Researcher: The target is SctO, the stalk subunit of the Pseudomonas type III secretion system.

Target sequence: MPLSTLVRIKLFKLDKAERDTRQQLAQLRSIETVYQQSIESLQRYRDWRLGEEATLLACHQGQVLERKTLAQWQRQVAAMRAAEACLVETLDEQTRLLDEQLARLRRSQQQLASARQQAEKFNQLQQQAFAEQRSLLEHKEALELEAFTRQGIQTFENP

Starting binder, a 65-residue minibinder: MKKAIDFVEEFKEIAKSQLKKIEKSIDDDDDDDDDSEIAITLKRILKKLDKTLKELEEIEKIVSD

The predicted pose of the binder on its target:
Amino acid sequence: MPLSTLVRIKLFKLDKAERDTRQQLAQLRSIETVYQQSIESLQRYRDWRLGEEATLLACHQGQVLERKTLAQWQRQVAAMRAAEACLVETLDEQTRLLDEQLARLRRSQQQLASARQQAEKFNQLQQQAFAEQRSLLEHKEALELEAFTRQGIQTFENP
Amino acid sequence: MKKAIDFVEEFKEIAKSQLKKIEKSIDDDDDDDDDSEIAITLKRILKKLDKTLKELEEIEKIVSD
């Protein structure tokens, strides 16, 4: 296979690896944005829940409560805490998705590094081939000039 | 309880968005078992969020009286 064809193949593979890495990075940033939204929403929910539990306590503190009122209060607190546990579970799965996308980006970056090394290697081989070609042409031109000078000297000396 | 309902609805929309992205990734023939398991778990979480939302709405209805 000609060297110029190999260089073109390596450049094509490099371009593909660059596009793939940009795609993986864009997907990672999208996933990070959603993950950050979830963290912020959970933090706001926790702050709200703690305040709401304190408000409910203040409303009921120091009172003799009917059984129905106490059960209702307990159900509110249990439901708010159960909702929090569900949100935490969702966040855990989003963390796994983020970790997987980071691994995909790392693999893509490794492929890009390999493609860059191959493209550079074959570019250097091509430059060496060009330099050898030029050196041979310069040597051939020098030999032709030497032959011309020698022939001219001989013609002048030989009548 | 209205605010709790709002937060759960917000998380439900976030989980739906994530599920759509996972389902698109599976269709691209990139075979990763973690992606399939995450999609199954996200669907389970959405069911739990729906149950939690219904419970919160029931309690809000009682408290509003």

Where does it sit?

Modeller: Its two helices lie along a helical face of SctO, running from target Trp48 and Gln72 at one end to Arg104 at the other. All structures and outcomes here are model predictions, untested by experiment.

Researcher: Would you keep the I62S mutant or drop it?

Modeller: Either way; predicted binding doesn't shift, so the parent sequence, our best so far, stays. Binder Ile62 rests against target Gln72, while the smaller serine only grazes Gln72 and Arg75. That hydrophobic contact seems to contribute little.

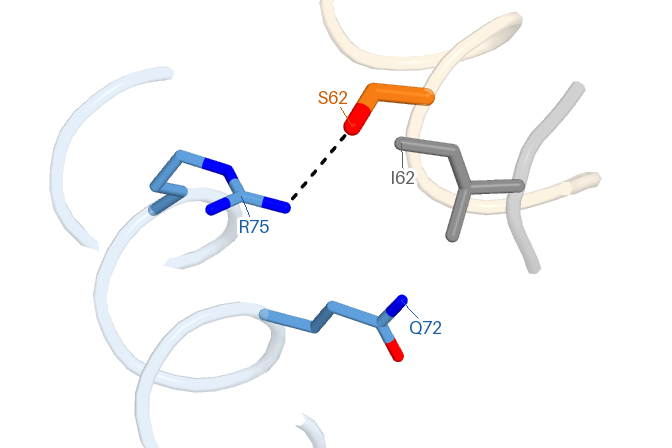
I62S beside target Gln72 and Arg75, with the old side chain gray, the new one orange and target residues blue. The close-ups each come from a single predicted structure, whose polar contacts are dashed; the text goes by what most predictions agree on, which may be fewer bonds.

Researcher: Would L56Y be preferred over the parent sequence?

Modeller: No, the parent is predicted to bind far better. Leu56, on the binder's second helix, lies against target Ala79 and Ala83. Tyrosine hydrogen-bonds to target Tyr45 and contacts Met80 and Ala83, but leaves Ala79. Its ring may be too bulky for such close packing.

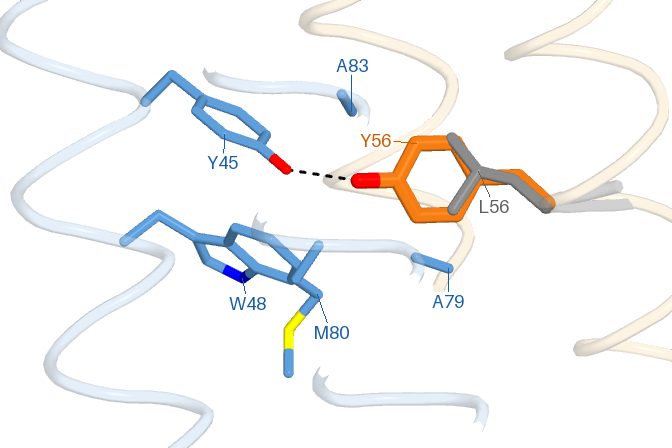
L56Y with target Tyr45, Trp48, Ala79, Met80 and Ala83.

Researcher: What's the binding outcome of L49R?

Modeller: A large predicted reduction. Binder Leu49 only brushes target Cys86, Leu87 and Thr90, yet with arginine there is no reliable placement of the binder. A charge may be costly beside this largely nonpolar patch, or the leucine may support the binder's own fold.

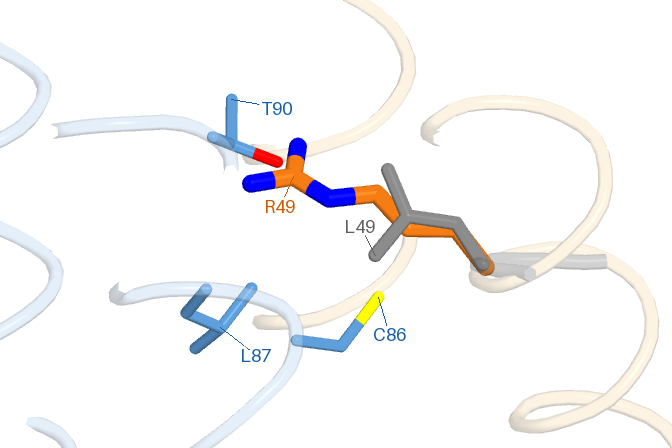
L49R laid onto the parent's pose, near target Cys86, Leu87 and Thr90.

Researcher: Is M1F likely to gain or lose affinity?

Modeller: Likely neither; predicted affinity holds. The binder's first residue, Met1, touches target Gln76 and Met80. Phenylalanine retains both and adds Ala79 and a backbone hydrogen bond to target Glu52. Either hydrophobic side chain appears to serve, so methionine stays.

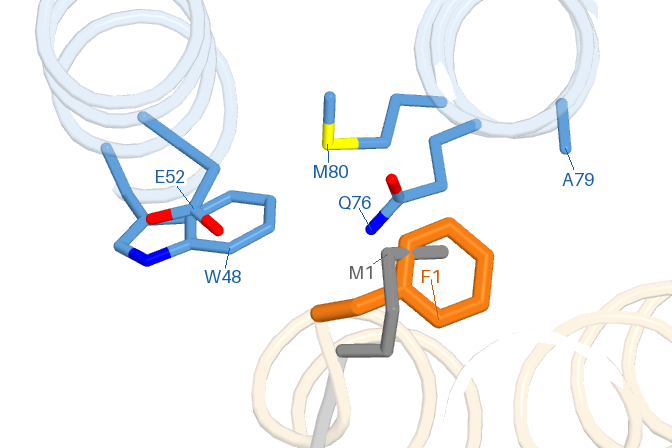
M1F with target Trp48, Glu52, Gln76, Ala79 and Met80.

Researcher: Keep or drop I22K?

Modeller: Computed binding is about the same, so Ile22 remains. At this stage it has no consistent target contact from the binder's first helix. Lysine hydrogen-bonds to target Gln27 but also approaches the positive Arg104, and the two effects may cancel.

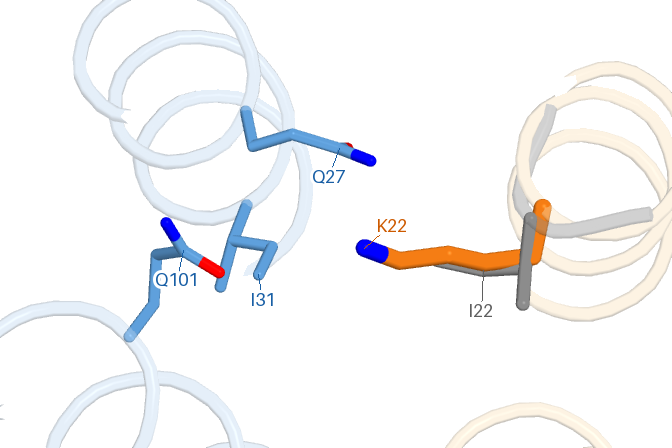
I22K near target Gln27, Ile31 and Gln101, with the old binder laid onto the new pose.

Researcher: Would K48G engage the target better than the parent?

Modeller: No; neither is predicted to bind better, and the parent stands. Binder Lys48 forms a salt bridge with target Glu89, whereas glycine hardly reaches Cys86. The bridge looks dispensable, perhaps because water competes for both charges.

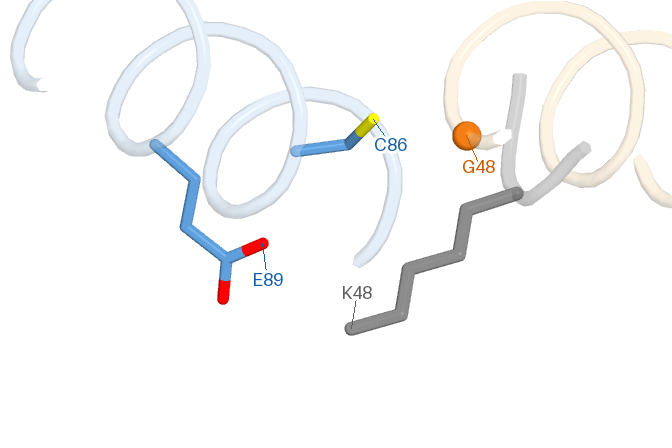
K48G beside target Cys86 and Glu89.

Researcher: What does K21E+L56K do to binding?

Modeller: It sharply reduces predicted binding. In the parent, binder Lys21 skims target Ser30 and Leu56 covers Ala79 and Ala83; the mutant has no dependable pose. Putting a charge against those alanines is a plausible cause, but the two swaps can't be separated.

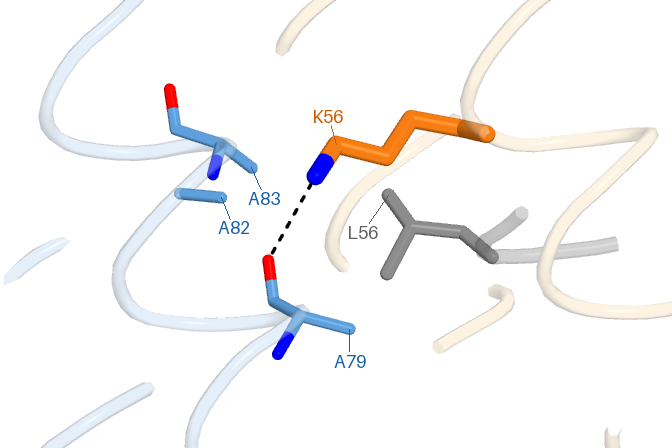
The L56K swap with target Ala79, Ala82 and Ala83.

Researcher: Assess whether D34E gains or loses affinity.

Modeller: Modelled affinity probably holds, so the swap isn't taken up. Asp34, early in the binder's second helix, sits near the like-charged target Glu100. The longer glutamate forms salt bridges with target Arg104 and Arg107. That looks favorable, and the contacts don't explain why nothing is gained.

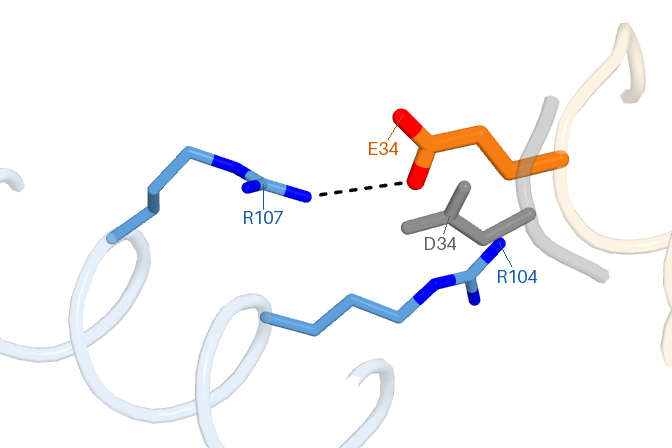
D34E with target Arg104 and Arg107, the old binder laid onto the new pose.

Researcher: Would you keep D35A+E55K?

Modeller: Drop it; predicted binding suffers badly. Binder Asp35 pairs with target Arg104, while Glu55 has no lasting target contact. With both changed, the binder's position becomes uncertain. Alanine can't make that salt bridge, but the charge reversal at 55 could matter too.

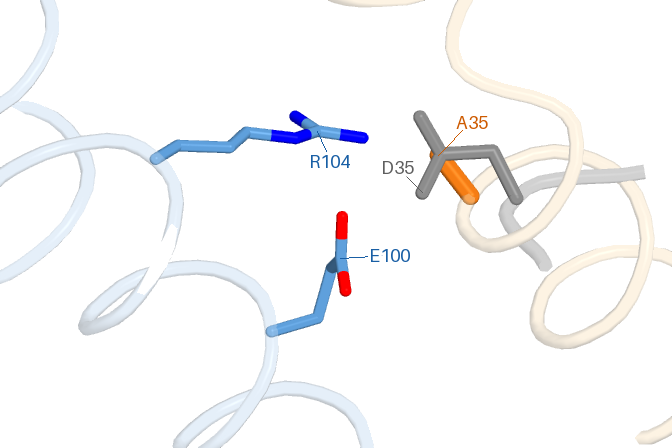
The D35A swap near target Glu100 and Arg104.

Researcher: Is K21M+E55K preferable to the parent sequence?

Modeller: No, the parent is expected to bind better. Binder Met21 settles against target Ser30, which lysine only skimmed, and position 55 still makes no regular contact. Elsewhere, binder Val63 loses target Gln76. Both mutants containing E55K fare worse, which casts suspicion on it, though neither isolates it.

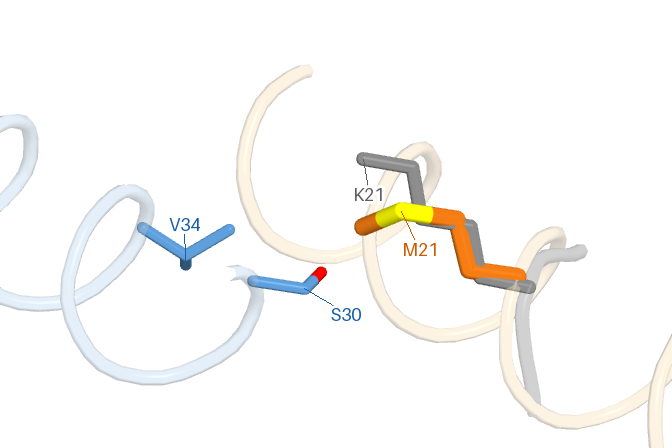
The K21M swap by target Ser30 and Val34, with the old binder laid onto the new pose.

Researcher: What's the outcome of L49K?

Modeller: A steep fall in predicted binding. Binder Leu49's light contact with target Cys86, Leu87 and Thr90 gives way to a complex with no trustworthy arrangement. Lysine and arginine behave alike, suggesting that this position tolerates positive charge poorly.

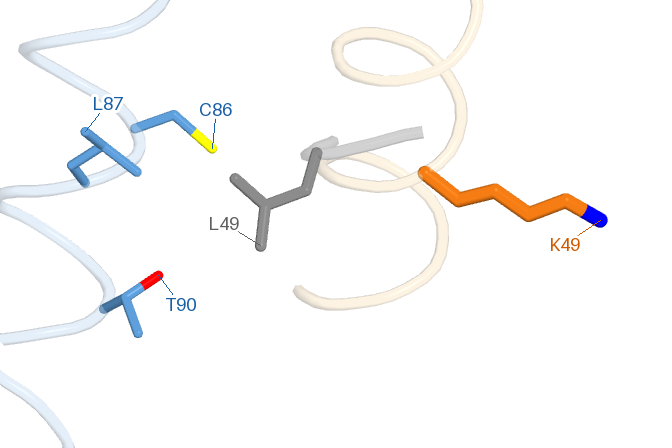
L49K laid onto the parent's pose, beside target Cys86, Leu87 and Thr90.

Researcher: Is I62E likely to raise or lower affinity?

Modeller: It's predicted to raise it, and this mutant becomes the parent sequence. Where binder Ile62 leaned on target Gln72, glutamate makes a backbone hydrogen bond to Gln72 and a salt bridge with Arg75. Binder Val63 also gains contact with Gln72. Since serine changed little, the benefit probably comes from supplying an acid rather than from removing isoleucine.

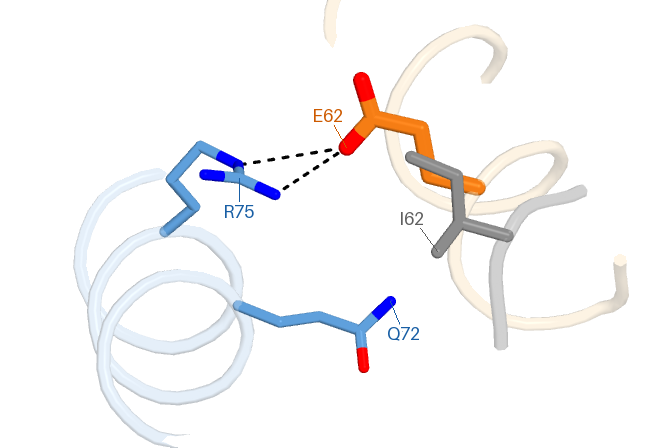
I62E with target Gln72 and Arg75.

Researcher: Keep I14L or drop it?

Modeller: Keep it; computed binding improves, and it joins I62E in the parent. On the binder's first helix, Ile14 contacts target Val34, while leucine spans Val34 and Gln37. Leucine branches farther from the backbone and favors helices, so it may fit more easily. Elsewhere, binder Thr52 gains target Cys86, although binder Arg44 comes near the like-charged target Arg96.

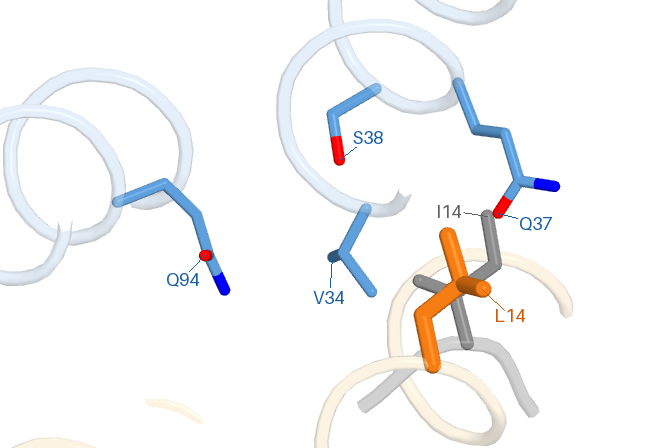
I14L among target Val34, Gln37, Ser38 and Gln94.

Researcher: Would K3M+Q18L be preferred over that parent?

Modeller: Yes, it's predicted to bind better, and both swaps carry forward. Binder Met3 lies against target Trp48 as lysine did, without the charge. Binder Gln18 touched target Val34 and hydrogen-bonded to Gln94; leucine gives up that bond and nestles against Ser30, Ile31 and Val34. Binder Leu14 trades Val34 for Ser38, and Lys21 loses a hydrogen bond to target Ser30. Better hydrophobic coverage may explain the gain, but neither swap can claim it alone.

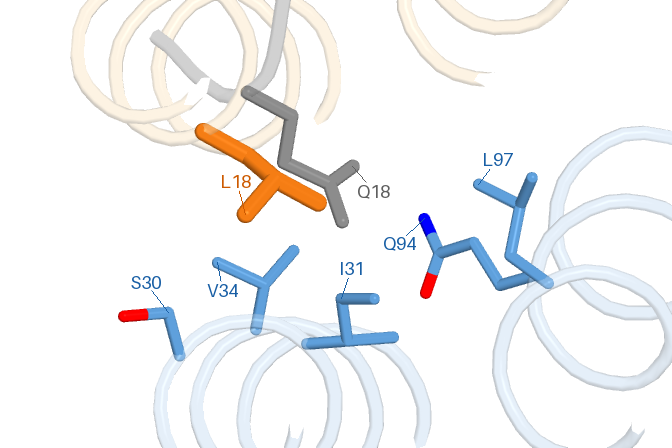
The Q18L swap with target Ser30, Ile31, Val34, Gln94 and Leu97.

Researcher: What's the binding outcome of V63I?

Modeller: No meaningful predicted shift, so valine stays. Near the binder's C-terminus, both residues touch target Gln72 and Gln76. The extra carbon finds no new partner, while binder Leu14 loses target Ser38 and binder Ile59 loses Gln76.

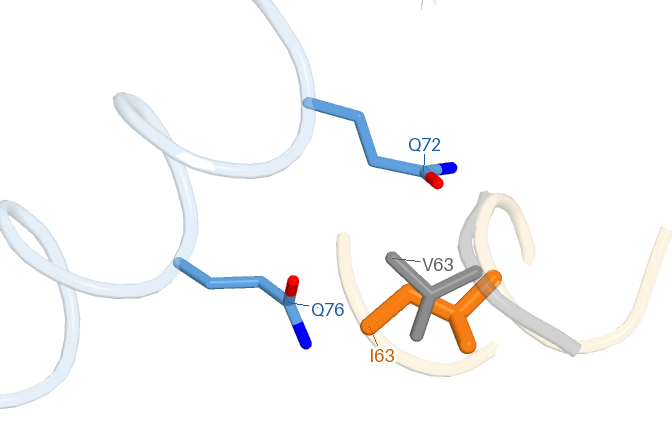
V63I beside target Gln72 and Gln76.

Researcher: Would K48R+I59V gain or lose affinity?

Modeller: Likely neither, by the predictions, and the parent is unchanged. Binder Lys48 now bridges to target Glu89 and Glu93; arginine keeps both bridges and adds packing against Cys86 and Glu89. Binder Val59 retains isoleucine's contacts with target Arg75 and Gln76 and adds Ala79. Both swaps preserve the existing chemistry, which may be why little changes.

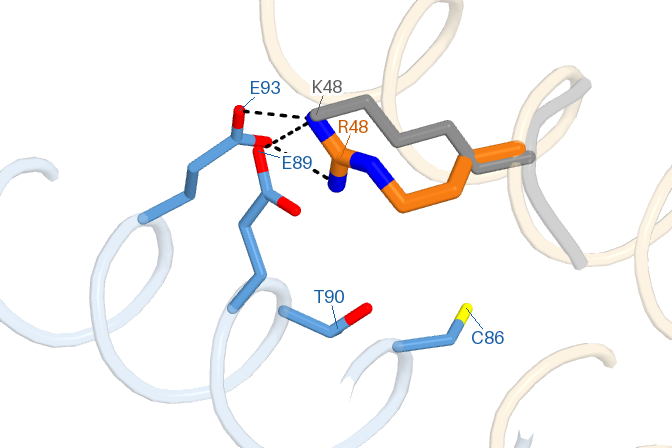
The K48R swap with target Cys86, Glu89, Thr90 and Glu93.

Researcher: Which design is best overall?

Modeller: The one carrying K3M+I14L+Q18L+I62E. It is predicted to bind far better than the starting design, with a confidently modelled interface.

Final sequence: MKMAIDFVEEFKELAKSLLKKIEKSIDDDDDDDDDSEIAITLKRILKKLDKTLKELEEIEKEVSD

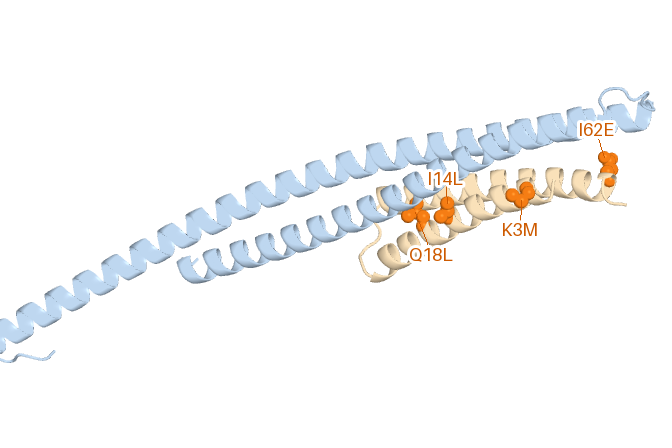
The final complex, with the target pale blue, the binder pale orange and side chains that differ from the start as orange spheres.

Researcher: So what does this target want from a binder?

Modeller: The predictions favor a hydrophobic strip with acids at both ends. On the binder's first helix, Met3, Ala4 and Phe7 gather around target Trp48, and Phe11 reaches Leu42 and Leu87. Leucines at binder positions 14 and 18 cover the target stretch from Ser30 to Ser38. On the second helix, binder Ile38, Leu42 and Ile45 line target Leu97, Glu93 and Thr90, with leucine favored at binder positions 49 and 56. Several of these, including both phenylalanines, are never varied, so their role is inferred from contacts alone.

The acids face target arginines: binder Glu62 meets Arg75 at one end, Asp32, Asp34 and Asp35 meet Arg104 at the other, and Glu10 meets target Arg44 in between. Binder positions 1, 22, 48 and 63 tolerate the swaps tried, and extra contacts alone don't reliably improve predicted binding.

The predictions argue against positive charge at binder position 49 and a bulky tyrosine at 56. Lysine at 55 or 56, glutamate or methionine at 21, and alanine at 35 also call for caution, though each appears only alongside another swap.